Fitting a helical minibinder to a DUF507 protein

A binder for a surface that mixes hydrocarbon with charge has a chemical bargain to strike. It must bury nonpolar side chains, yet any charged group it takes out of water needs a new partner. The target here, a DUF507-containing protein from Nitrospirota or possibly one domain of it, offered such a surface, with aliphatic residues and a tryptophan lying among lysine, arginine and glutamate.

Target sequence: MRVPKSWLPIIAKKIVSRIVSGGLVESKVPINELFRQTEALLYDELTVEDRLADEVRQILKSFDGEIERKRLDYKALFDMTKRRLIKERNIVI

Starting binder sequence: MSNKKKKEKIKESLKIASKFLRKAARKQWDKYEDTFEKEKKKGDDDPDEIEALEEEFIDKFVDAYLYYLLIIILRLLILQDFSND

Backbone model:
């Protein structure tokens, strides 16, 4: 699932404010630092699939001469490599 | 096991849980994602209307992903709890 990157700071502020104003927890760090760290974790969590796809492309780039020469199915190789990395790293997409 | 190692195990468990909750919340969001993209592409490039539409759909996203977002914050706050002890 992807959302616009510009949404992340807004989402982070809304959920942090809800937890803090709801009295669920007391933050020991300044509220601005909590917002920044929440935004960073959201970015990491919501970009996992994009970063994985970029990594698969980098792996396959080292074989692009063979792929072209043998006319291999790039999409099939991409999907297989992606699935292997997901399994290897225990990634949930 | 030291408190730092306990924190790291708890962080890793919450990281796995947050990924599971993100996947579970995706079904709730699917209803709104297509609608948002259609409204955005209606040929209306008015920045104020786009901004108002985004505000509406950000709230829908937060509600759909509420528990996933809560787990993300818990991952940060676990570090605070162990640091305070």

The 85-residue binder met the target with two helices. A script chose mutations and applied them to the incumbent, the best design up to that point. All structures and effects on binding described here came from computer prediction, and none from experiment.

The first trial, S18N with D63V, was predicted to be tolerated, with little net change. Binder Asn18 only brushed the target's Glu45, as the serine had. Val63 gave up a salt bridge to the target's Arg18, suggesting that this ion pair was dispensable. The starting design remained the incumbent.

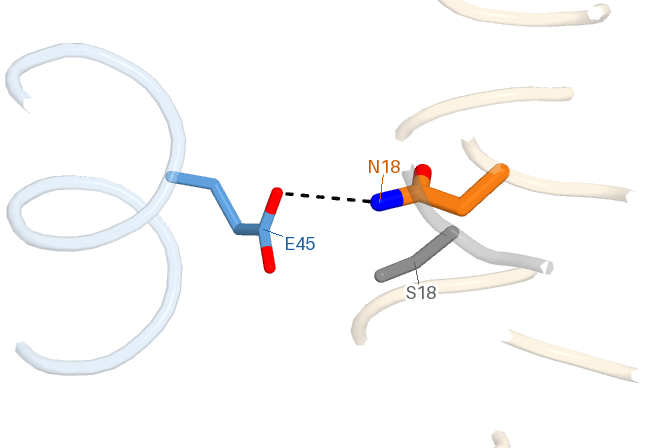
S18N beside target Glu45, with the old side chain gray, the new one orange and target residues blue. Here and below, any dashes link polar atoms that lie close in one sampled model; only those that persist from model to model count as bonds in the text.

R22Y, I58Y and L70S together were predicted to be damaging and were dropped. Binder Tyr22 replaced a hydrogen bond to the target's Val92 backbone with contact against Val92 and Ile93, while Tyr58 kept the isoleucine's partners. Ser70 lost target Ile15 and scarcely reached Ile19, so poorer coverage of those nonpolar residues was a plausible cost.

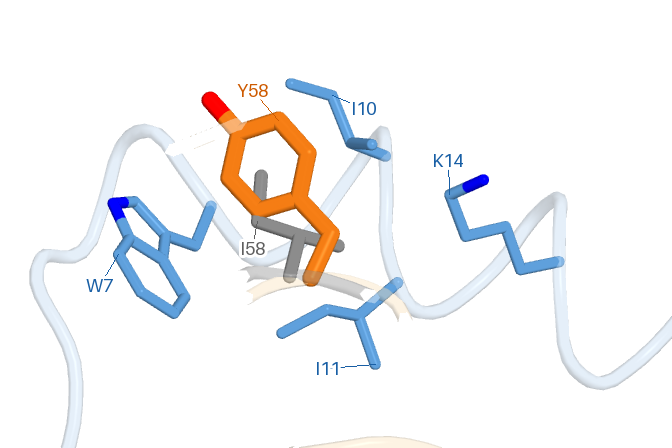
I58Y among target Trp7, Ile10, Ile11 and Lys14.

For F36M with I58D, the prediction was severely damaging, and the pair was discarded. Binder Phe36 had rested on the target's Trp7, and Ile58 on Trp7, Ile10 and Lys14. The mutant could not be placed reliably, leaving no new contacts to inspect. A carboxylate in this largely nonpolar patch would be costly to strip of water, though the methionine may have contributed.

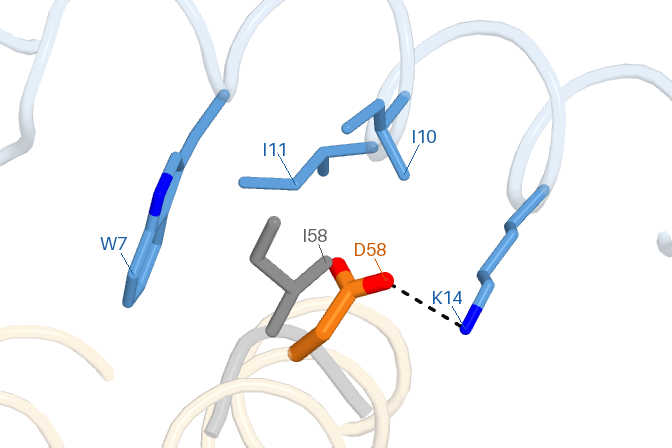
I58D with target Trp7, Ile10, Ile11 and Lys14.

K9A and L69I were predicted to be advantageous and gave a new incumbent. Binder position 9 made no lasting target contact in either form. Ile69 kept the target's Ile15 and Leu42 but released Ile11. Elsewhere, binder Leu66 reached target Ile15 and Trp29 reached Val3, while Arg75 lost its salt bridge to Glu45. The branched side chain may have seated the helix differently, but neither mutation was tested alone.

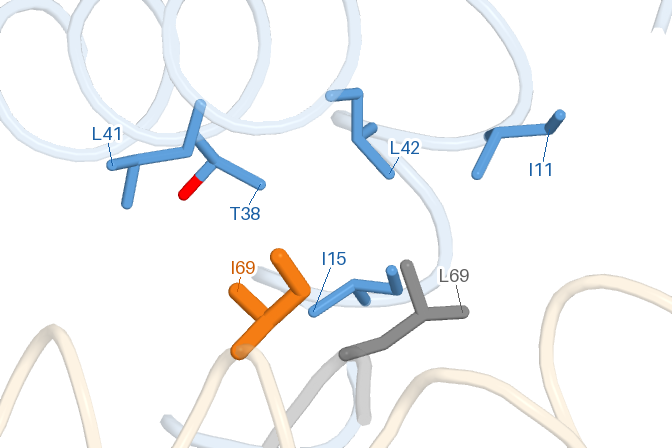
L69I near target Ile11, Ile15 and Leu42.

Next came I73F with L77N, predicted to be tolerated without improving on the incumbent. Binder Phe73 extended beyond the target's Leu34 to Gln37, Thr38 and Leu41, while Asn77 left Val25 and grazed Lys28. The binder shifted, and its Phe36 and Phe61 lost target Trp7 and Leu46, respectively. Gains at one end apparently balanced losses at the other.

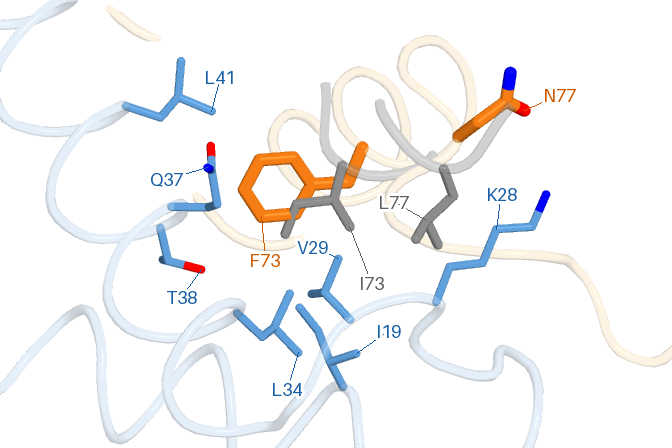
I73F and L77N with target Lys28, Leu34, Gln37, Thr38 and Leu41.

The pairing of E33W and L66T was predicted to be neutral and was not kept. Binder Trp33 exchanged a salt bridge to the target's Arg2 for a broad contact across Arg2, Val3 and Pro4. The smaller, more polar Thr66 retained target Arg18 but lost Ile15, so opposing effects may have cancelled.

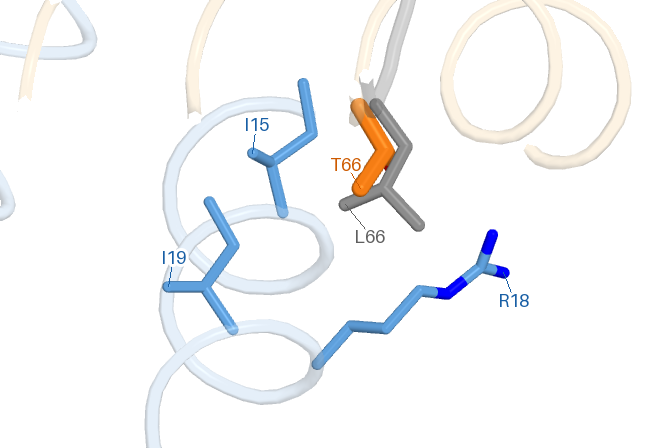
L66T beside target Ile15, Arg18 and Ile19.

Combining R22L with E33W was predicted to be advantageous, and both entered the incumbent. Binder Leu22 still lay against the target's Glu45 and Val92, without the arginine's salt bridge or backbone hydrogen bond. Trp33 covered target Arg2 and Pro4, and binder Trp29 gained a hydrogen bond to the Arg2 backbone. Since E33W had brought no net gain alongside L66T, either Leu22 helped here or Thr66 had masked a benefit there.

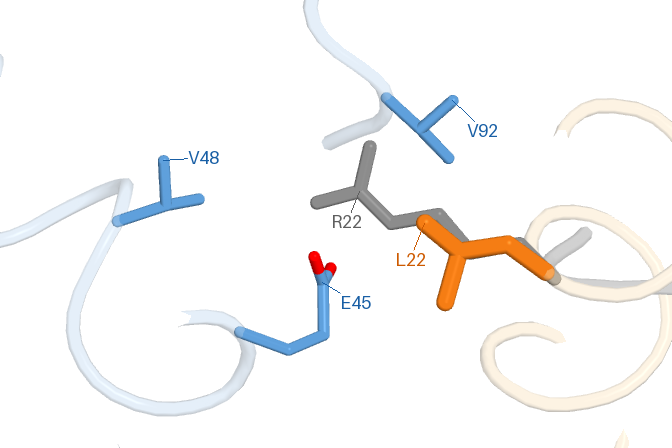
R22L near target Glu45, Val48 and Val92.

R26Q, V62A and L70E were predicted to be damaging as a set and were rejected. Binder Gln26 hydrogen-bonded to the target's Val92 backbone but lacked the arginine's salt bridge to Glu45. Ala62 kept only target Lys14, where valine had also touched Ile11, Ile15 and Arg18. Glu70 placed a charge against target Ile19 and Leu24. Any of these could have hurt.

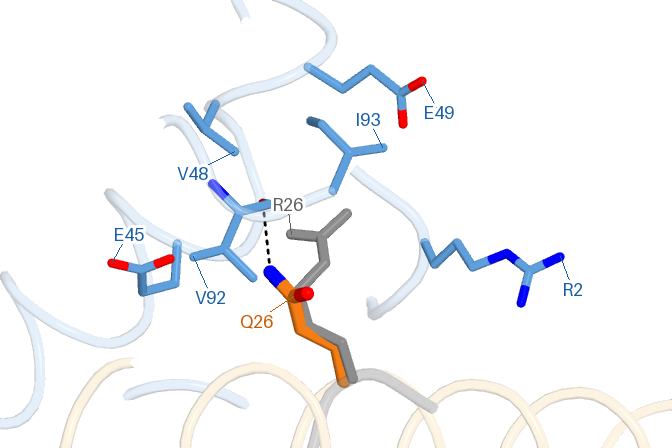
R26Q near target Glu45, Val92 and Ile93.

With F36Q and I69S, the predicted effect was strongly damaging, so the incumbent stayed. Binder Gln36 no longer engaged the target's Trp7, which binder Trp29 also lost. Ser69 held target Ile15 but not Leu42. Both mutations put polar groups where hydrocarbon had met hydrocarbon, probably weakening two separate parts of the interface.

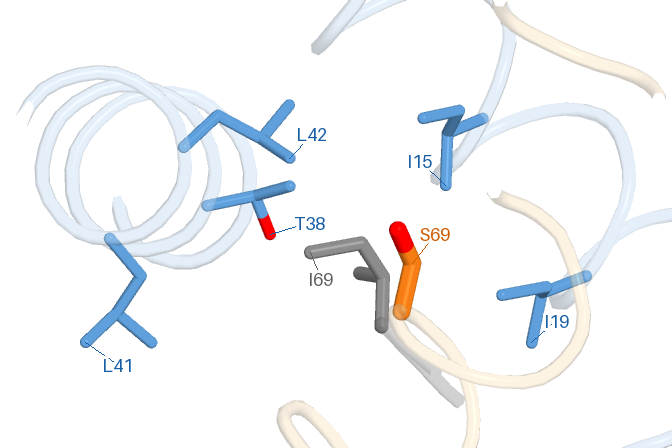
I69S among target Ile15, Leu41 and Leu42.

R26L with F61L was predicted to be very damaging and was set aside. Binder Leu26 touched the target's Val92 and Ile93 but offered Glu45 no countercharge. Phe61 had spanned target Val3, Ile11, Leu42 and Leu46, whereas Leu61 reached only Trp7 and Ile11. The design thus lost both an ion pair and a ring that linked two target helices, and either might have mattered more.

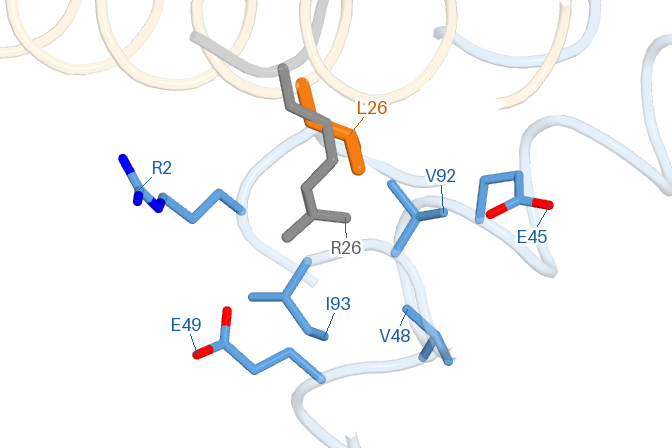
R26L beside target Glu45, Val92 and Ile93.

The mutations D59Y and F61Y were predicted to be damaging and went no further. Binder Tyr59 contacted the target's Lys14 through a hydrogen bond in place of a salt bridge. Tyr61 kept target Val3, Ile11 and Leu42 but lost Leu46. Its hydroxyl may have suited that oily pocket poorly, although the missing charge at position 59 was an equally possible cause.

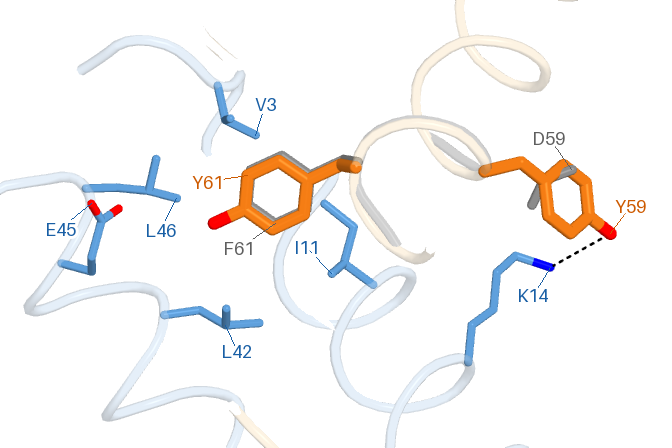
F61Y and D59Y with target Val3, Ile11, Lys14, Leu42 and Leu46.

K19R, R26K and L77N were predicted to be advantageous, and all three were carried forward. Binder Arg19 kept the target's Val92 and added a hydrogen bond to the Asn90 backbone, a natural role for a guanidinium group. Lys26 preserved the salt bridge to target Glu45 while trading Ile93 for Val92. Asn77, like the leucine before it, only skimmed a target loop. The credit could not be assigned to one mutation.

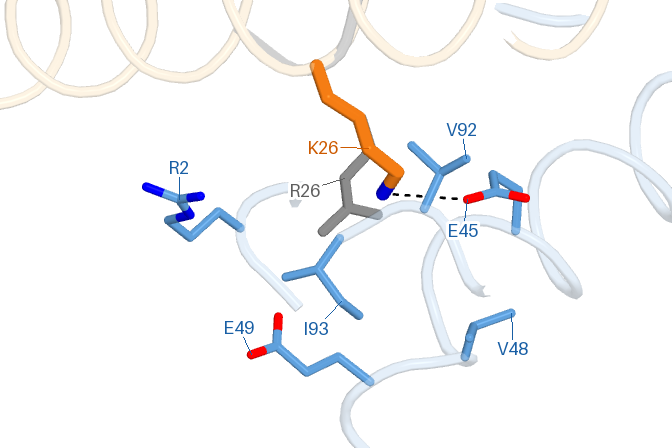
R26K near target Glu45, Val92 and Ile93.

D30N with F57M was predicted to be tolerated but offered no advance and was not adopted. Binder Asn30 turned a salt bridge with the target's Arg2 into a hydrogen bond, and Met57 took over the phenylalanine's contact with Trp7. Neither the charge nor the ring appeared essential.

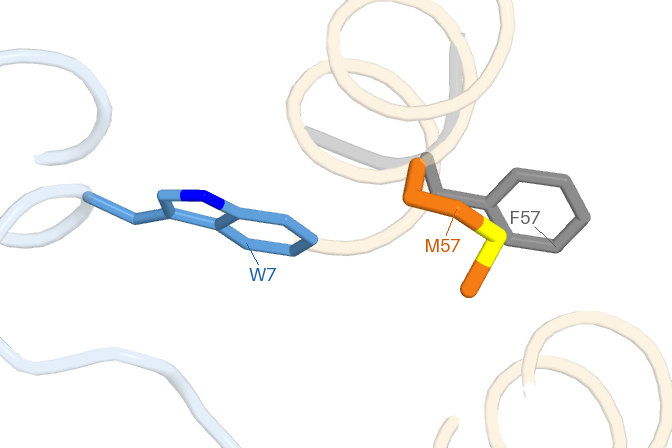
F57M beside target Trp7.

After E55S and L76F, predicted binding was essentially unchanged, and the incumbent stood. Binder position 55 had no persistent target partner before or after. Leu76 had only grazed the target's Gln37, and Phe76 made no stable contact, so there was little to lose.

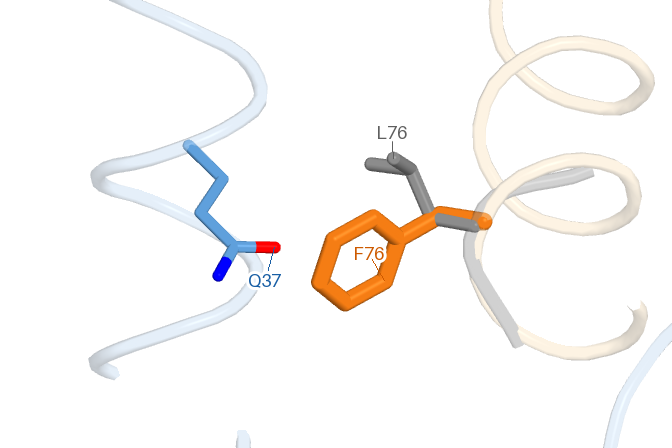
L76F near target Gln37.

E54L and Y68S together were predicted to be severely damaging and were discarded. Binder Leu54 touched the target's Trp7 as the glutamate had, and Ser68 gave up only a marginal contact with Glu45. These direct changes did not explain so large an effect. Binder Lys26 also lost its salt bridge to target Glu45, hinting that Tyr68 had supported the surrounding structure.

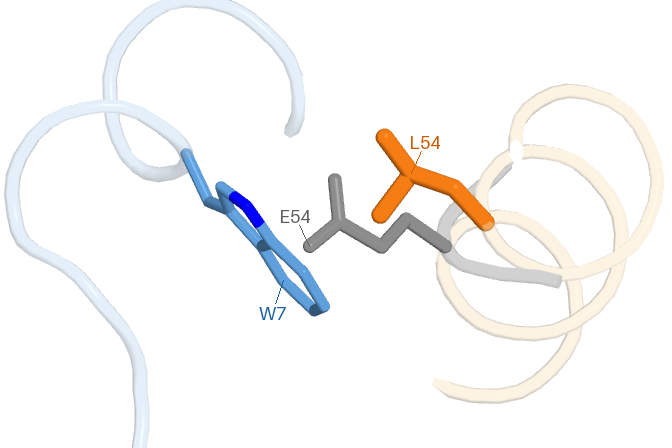
E54L beside target Trp7.

The trial of L22G with F36L was predicted to be tolerated, with no gain worth keeping. Binder Gly22 lost the target's Glu45 and barely reached Val92, while Leu36 maintained contact with Trp7. A large side chain therefore seemed optional at position 22, and an aliphatic one seemed adequate at position 36.

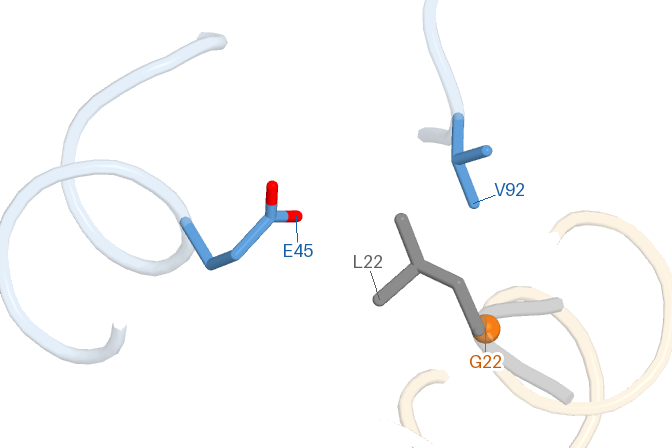
L22G near target Glu45 and Val92.

K26F, E54D and V62E were predicted to be damaging and were not retained. Binder Phe26 lay against the target's Glu45, Val92 and Ile93 without a salt bridge, and Asp54 stayed on Trp7. Glu62 formed salt bridges to target Lys14 and Arg18 but lost Ile11. The new ion pairs apparently failed to repay the lost one or the cost of bringing a charge against target Ile15.

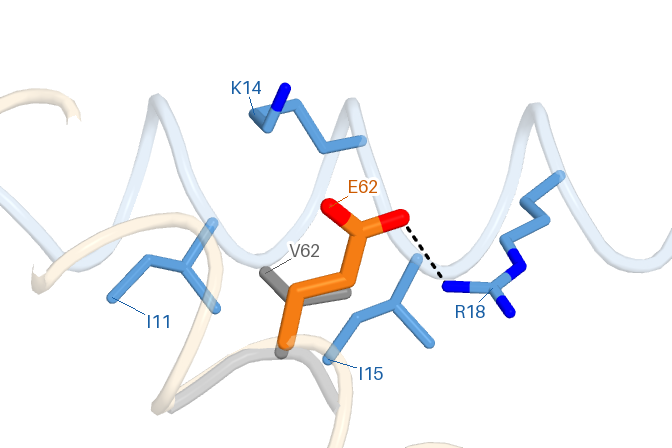
V62E among target Ile11, Lys14, Ile15 and Arg18.

For R19E with D59E, the prediction was neutral, leaving the incumbent in place. Binder Glu19 abandoned the target's Asn90 and Val92, while the longer Glu59 formed salt bridges to both Lys14 and Arg18. Either the gain offset the loss or neither mattered much.

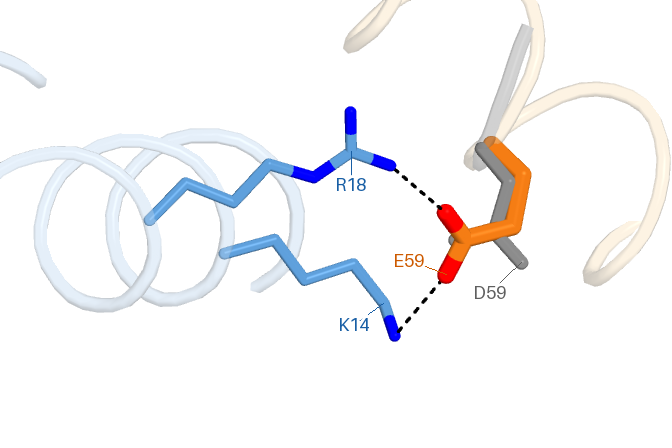
D59E with target Lys14 and Arg18.

I58A and I73M were predicted to be tolerated, with no net benefit, and were left out. Binder Ala58 kept the target's Lys14 but lost Trp7 and Ile10, while Met73 spread from Leu34 to Gln37, Thr38 and Leu41. Tolerance of alanine suggested that the earlier aspartate at position 58 had posed a problem of charge more than size, although Met73 may have compensated here.

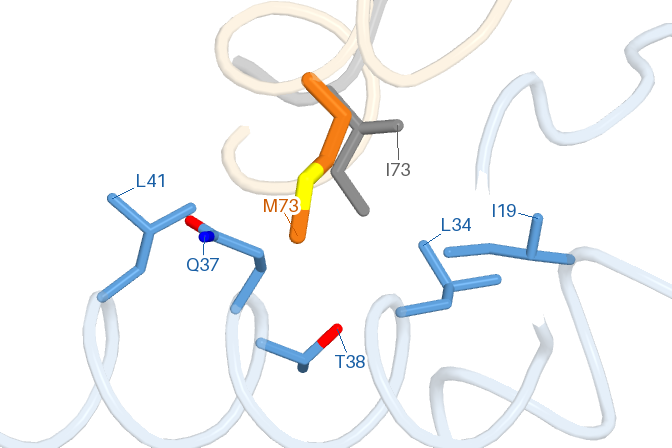
I73M among target Leu34, Gln37, Thr38 and Leu41.

The best design overall came from the twelfth trial and carried K9A, K19R, R22L, R26K, E33W, L69I and L77N. It was predicted to bind far better than the starting design, with a confidently modelled interface.

Final binder sequence: MSNKKKKEAIKESLKIASRFLLKAAKKQWDKYWDTFEKEKKKGDDDPDEIEALEEEFIDKFVDAYLYYILIIILRLNILQDFSND

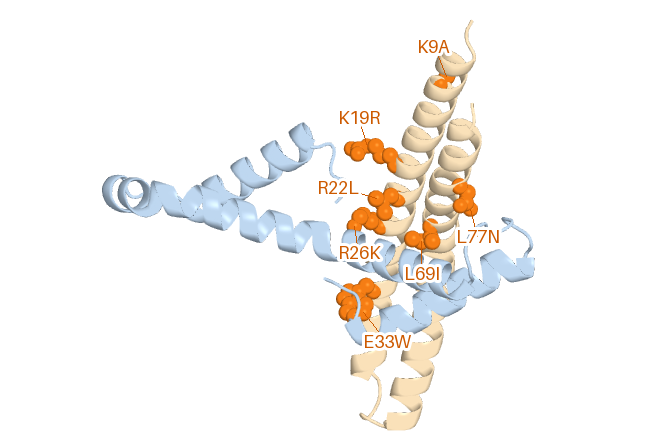
The final complex, with the target pale blue, the binder pale orange and side chains that differ from the start as orange spheres.

Although mutations always came in groups, the predictions consistently favored a nonpolar core. Binder Phe61, Val62, Leu66, Ile69 and Leu70 covered the target's Ile11, Ile15, Ile19, Leu42 and Leu46. Phenylalanine was preferred at position 61 and aliphatic side chains at 62, 69 and 70, where every shortened or polar replacement belonged to a design predicted to be worse. Around the target's Trp7 and N-terminal loop, the favored arrangement used binder Trp29 and Trp33, with nonpolar side chains at 36, 57 and 58. Size there was flexible, but glutamine at 36 and aspartate at 58 looked best avoided.

Among polar contacts, the predictions most clearly favored lysine or arginine at binder position 26, paired with the target's Glu45. Once that bridge was in place, every design that lost it fared worse. They also supported keeping an acid at binder position 59, facing target Lys14, and, more tentatively, retaining binder Glu54 and Tyr68. The binder's salt bridges from positions 30 and 63 appeared optional, and larger side chains at 73 or 76 brought no predicted gain. Overall, the predictions favored hydrocarbon through the middle of the site, with complementary charges kept to its edges.